User: The target is a DUF3303 domain-containing protein, and the binder is an 84-residue minibinder. Where do they meet?

Target: MVIETFKAGLKPVGERFARSGRMLPDNVSYIASWMESSGARCFQIMEAPNVKALTPWLDFWGDIVEFEVVPVQTSADFWAARKG

Starting binder: QSAFARELERLKAAARRNPRDREALRAFLKYARDNGHEGAFIYFLQGKPGPFGKSVYRLLREIVKEHPEARPLIEEVIRELLAQ

A model of the two together, with the target as the first chain:
Amino acid sequence: MVIETFKAGLKPVGERFARSGRMLPDNVSYIASWMESSGARCFQIMEAPNVKALTPWLDFWGDIVEFEVVPVQTSADFWAARKG
Amino acid sequence: QSAFARELERLKAAARRNPRDREALRAFLKYARDNGHEGAFIYFLQGKPGPFGKSVYRLLREIVKEHPEARPLIEEVIRELLAQ
Repeated sequence: MVIETFKAGLKPVGERFARSGRMLPDNVSYIASWMESSGARCFQIMEAPNVKALTPWLDFWGDIVEFEVVPVQTSADFWAARKG
Repeated sequence: QSAFARELERLKAAARRNPRDREALRAFLKYARDNGHEGAFIYFLQGKPGPFGKSVYRLLREIVKEHPEARPLIEEVIRELLAQ
């Protein structure tokens, strides 16, 4: 999970997205995201092999977005691993 | 290799095999867009490589190099998908 805070507001984020898309690295895929109702933050789920794979994407957006990266897995996978 | 990477490779191969097959091309491009790689479309239309996320861009360039006549169809499908 990535928590995105739009530190320069929605407008520059929307403009860059329209010009460039998400600009994900080849080994990262988008799954889903939810906007906070205020528009201040986005909560986004992506698939990546590791956190380091996100670095080019974090750098591309880092001037207008502040990130918190929270490694997650599905609840099913989490509990299946504990059963073993 | 992720499920995303495997499916992208399968759709890429189908689109490259028959560059006049609009449905195969659309399936590849739509899958790339839905997984957050639509930035490559924007850079392809501009004729410039993006800073990263180059696999989709390279495939489109390879198809056009091998089949220059396919460029109008590729651009039409890209613009359709970006308009959604």

Model: The site centres on the target's loop from G21 to V28, flanked by helix residues F17 to S20, P56, W57 and F60, and strand residues S29 and Y30. All structures and outcomes here are computed, not measured.

User: Compare each variant with the best design so far. Does the binder substitution I42W leave binding unchanged?

Model: No, predicted binding falls sharply. I42, in helix 3, rests against target R19 and S20, whereas the tryptophan variant has no reliable placement. The large ring probably doesn't fit.

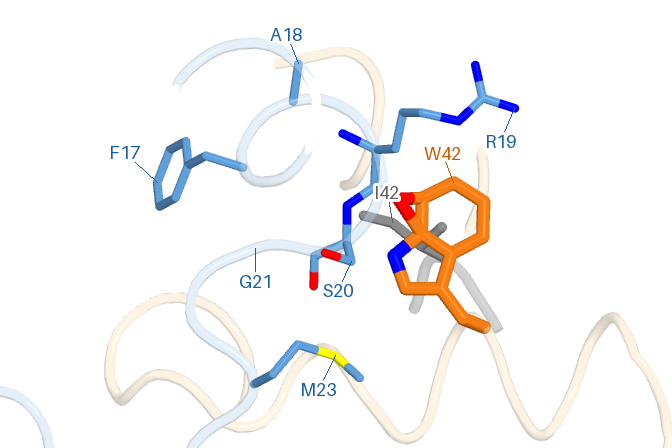
I42W beside target R19 and S20, with the old side chain gray, the new one orange and target residues blue. Only one of the repeated predictions is pictured each time, with dashes for its possible hydrogen bonds; the discussion ignores those that don't recur across predictions.

User: Does N35T leave affinity intact?

Model: Predicted affinity actually increases, so T35 is carried forward. Either residue at this helix 2 position touches target S29 and forms a backbone hydrogen bond with Y30. Nearby, binder G36 and H37 gain hydrogen bonds to the backbone of target L24 and P25 respectively, though H37 leaves target D26. Branched threonine may subtly reposition this stretch.

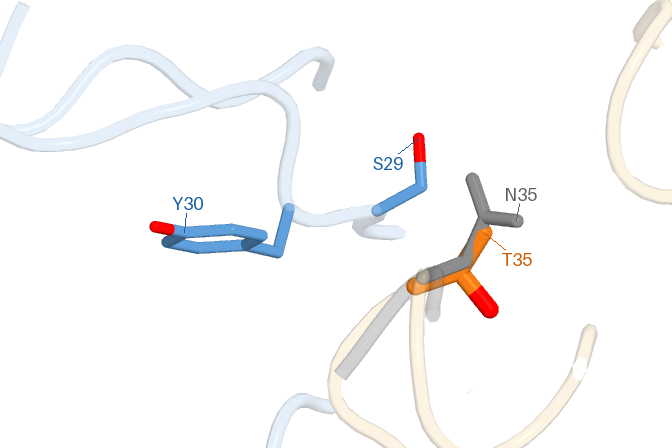
N35T with target S29 and Y30.

User: What's the likely effect of A5R?

Model: Likely a loss in predicted binding. Neither residue at this helix 1 position keeps in touch with the target, so contacts don't explain it.

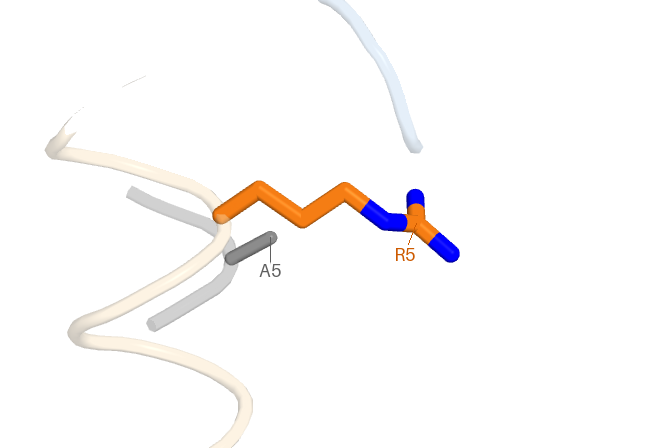
A5R, with no target residue near enough to show.

User: Is the D34A variant better, worse or the same as the best design so far?

Model: About the same in the predictions, so D34 stays. Both residues only graze target Y30 from helix 2, suggesting that the carboxylate contributes little.

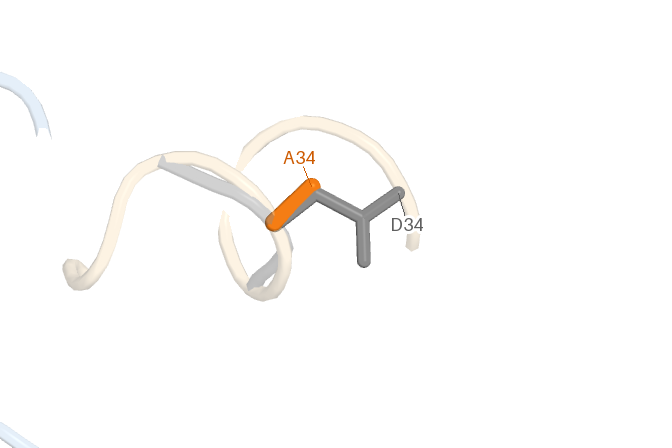
D34A, with no target residue within drawing range.

User: Does Y43F leave binding unchanged?

Model: No, predicted binding goes up, and F43 is kept. Both rings lie against target M23 from helix 3, and dropping the hydroxyl may suit that nonpolar neighbour. Binder H37 also regains target D26, while the hydrogen bonds gained with N35T disappear, so the cause is uncertain.

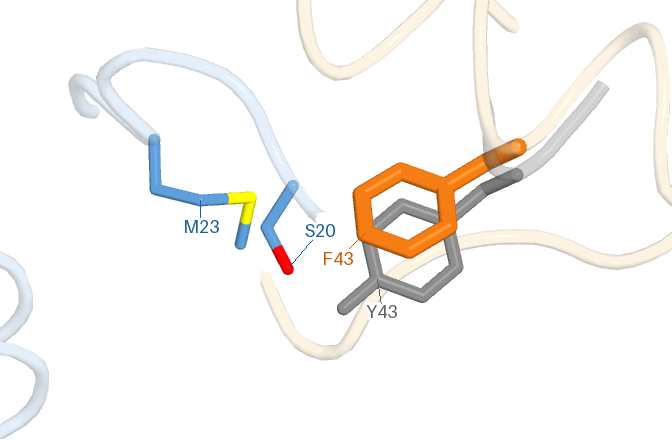
Y43F with target S20 and M23.

User: Does P51L leave affinity intact?

Model: No, predicted affinity drops steeply. This loop proline sits against target M23, a contact leucine fails to hold. Binder F52 also stops packing against target P25, as does binder S55 against target D26. Proline's rigidity probably shapes the loop for its neighbours.

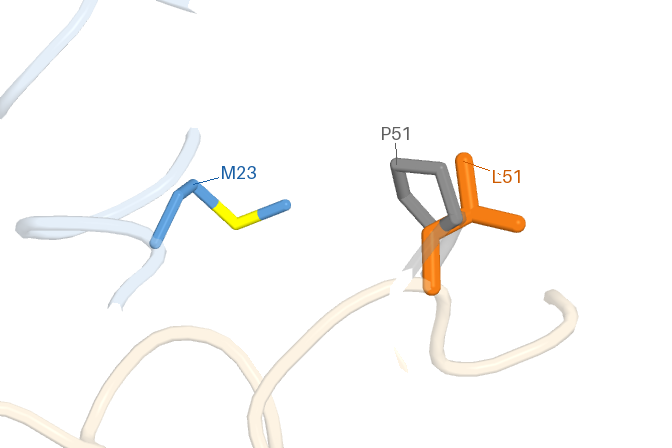
P51L with target M23.

User: What's the likely effect of R58P?

Model: A large predicted loss in binding. Neither residue makes a lasting target contact, but proline lacks a backbone amide hydrogen and may distort helix 4, which carries the binder's K54 and S55.

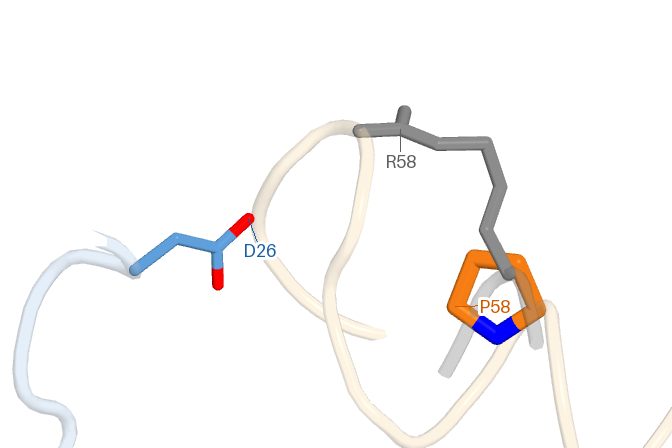
R58P with target D26.

User: Is the G39A variant better, worse or the same?

Model: Far worse, by prediction. G39, in helix 3, only skims target S20 and G21. Alanine reaches target M23, but binder T35, H37 and I42 lose their packing against target S29, L24 and R19 respectively. Even a methyl group seems to wedge the surfaces apart.

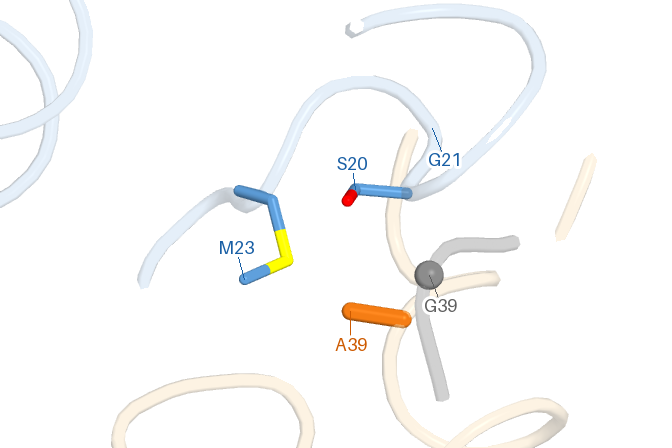
G39A with target S20, G21 and M23.

User: Does E38G leave binding unchanged?

Model: No, modelled binding goes far down. E38 lies against target G21 and hydrogen-bonds to the backbone of R22, while the glycine variant cannot be placed with confidence. Losing the side chain probably removes an anchor and may loosen helix 3.

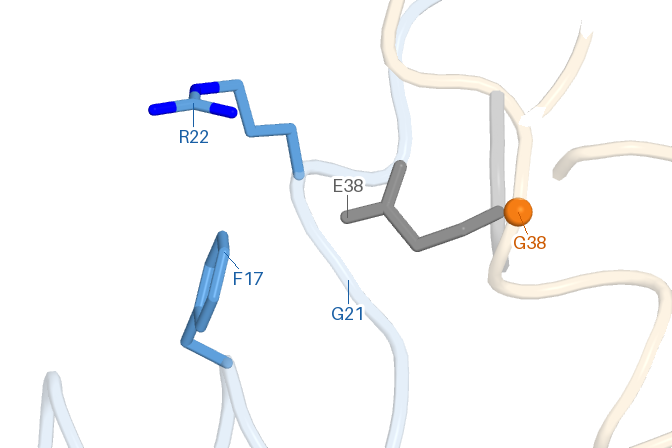
E38G with target F17, G21 and R22.

User: Does D34F leave affinity intact?

Model: No, computed affinity drops greatly. Aspartate merely brushes target Y30, yet with phenylalanine no dependable complex emerges. Since alanine is tolerated here, the bulky ring is a likelier cause than the lost charge.

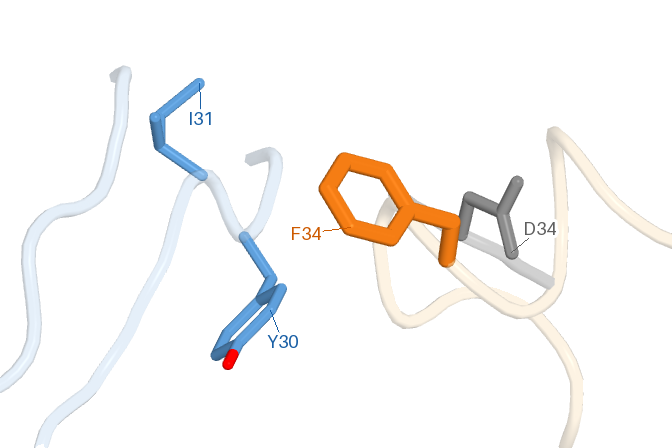
D34F with target Y30 and I31.

User: What's the likely effect of H37Y?

Model: A large loss in binding is expected. H37, in helix 3, nestles against target L24 and D26 and hydrogen-bonds to the backbone of V28. With tyrosine, the binder's placement becomes uncertain. The longer side chain probably cannot make that bond in the same space.

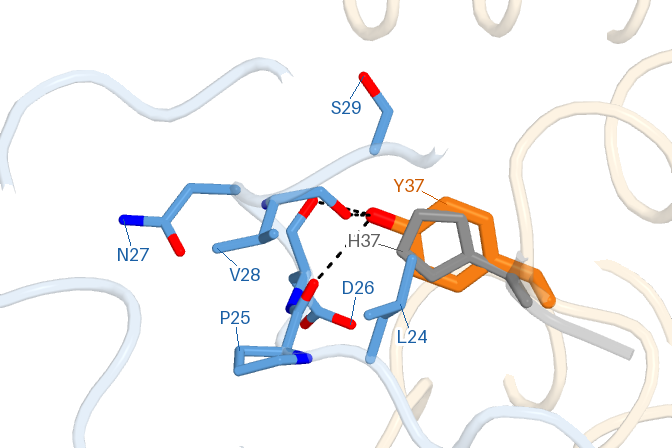
H37Y with target L24, D26 and V28.

User: Is the F52P variant better, worse or the same?

Model: Worse, in the predictions. From its loop, F52 covers a hydrophobic patch of target M23, L24, P25, P56, W57 and F60. Proline holds none of these, presumably leaving the patch exposed. Target D26 also loses its hydrogen bond with binder K54 and its packing with binder S55.

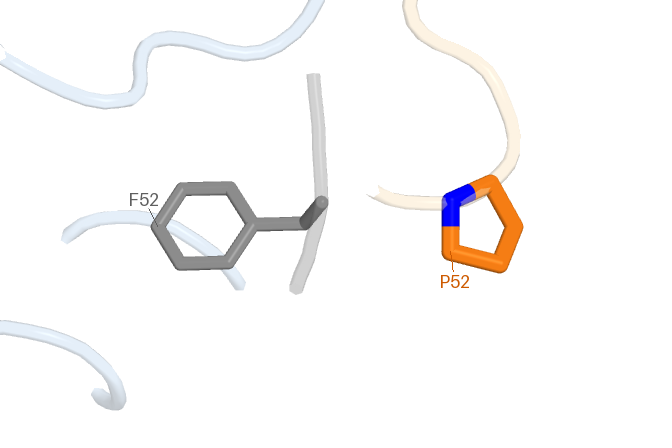
F52P, with the old binder laid onto the new pose and no target residue close enough to draw.

User: Does G50M leave binding unchanged?

Model: No, predicted binding rises greatly, and M50 joins T35 and F43 in the best design so far. The loop glycine has no stable target contact, whereas methionine meets target M23, and binder F43 now also touches target S20. The flexible, nonpolar side chain plausibly extends the hydrophobic cluster around target M23.

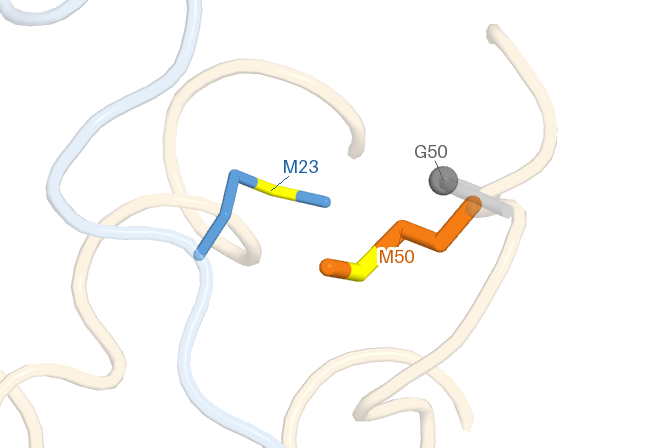
G50M with target M23.

User: Does K54N leave affinity intact?

Model: No, predicted affinity falls heavily. K54, in helix 4, hydrogen-bonds through its backbone to target D26, while asparagine hardly reaches target L24 and D26. Binder F4, G36 and P51 gain contacts, but binder F52 loses target L24, W57 and F60. The interface appears to shift at the expense of burying that ring.

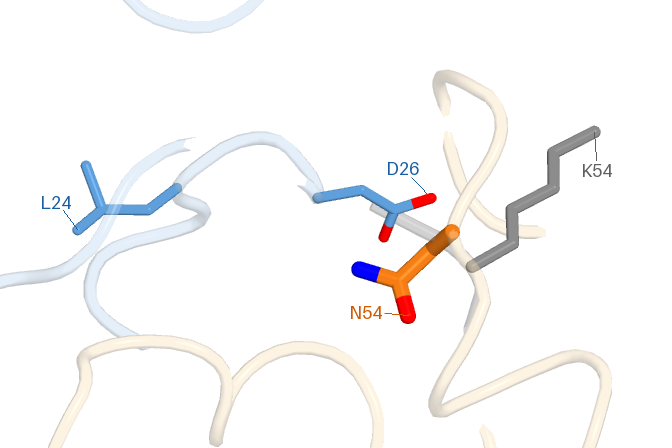
K54N with target L24 and D26.

User: What's the likely effect of G39H?

Model: Likely a large loss in modelled binding. Glycine lightly touches target S20, G21 and M23. Histidine presses against target M23 and L24, and binder M50 loses its hold on M23. As with alanine, there seems to be no room for a side chain.

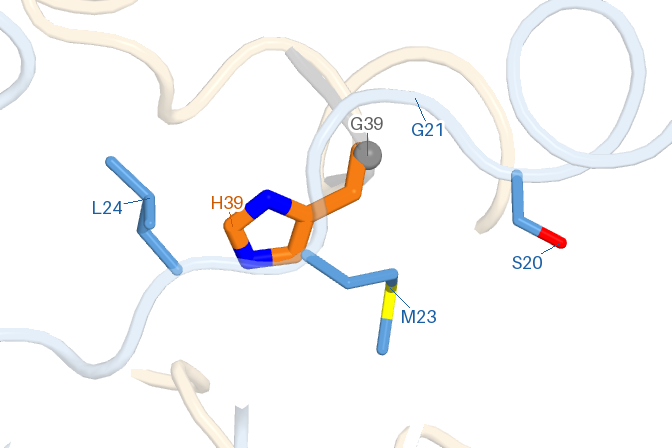
G39H with target S20, G21, M23 and L24.

User: Is the F4Y variant better, worse or the same as the best design so far?

Model: About the same by prediction, so F4 stays. This helix 1 ring trades target D26 for S29, with no apparent benefit from the hydroxyl.

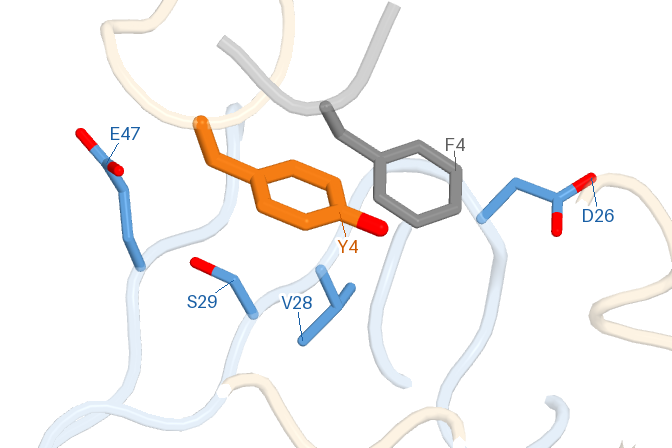
F4Y near target D26 and S29, with the old binder laid onto the new pose.

User: Which design is best overall?

Model: N35T+Y43F+G50M, which has a confidently modelled interface and is predicted to bind far better than the start.

Final binder: QSAFARELERLKAAARRNPRDREALRAFLKYARDTGHEGAFIFFLQGKPMPFGKSVYRLLREIVKEHPEARPLIEEVIRELLAQ

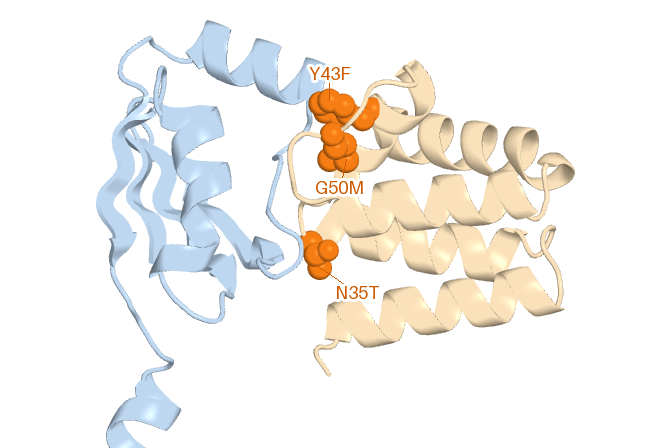
The final complex, with the target pale blue, the binder pale orange and the side chains of N35T+Y43F+G50M as orange spheres.

User: What does this target want from a binder?

Model: The predictions favor nonpolar side chains around target M23, supplied by binder F43, M50 and P51, with aromatic F52 spanning the adjoining hydrophobic patch and I42 against target R19 and S20. They also favor hydrogen bonds along the target's backbone, from the side chains of binder H37 and E38 and the backbone of T35, while binder K54 and S55 hold target D26.

On the binder, they favor keeping glycine at 39 and avoiding larger aromatic rings at 34, 37 and 42, glycine at 38, leucine at 51, asparagine at 54, arginine at 5 and proline at 52 or 58. A new contact seems most useful when it leaves the existing packing in place.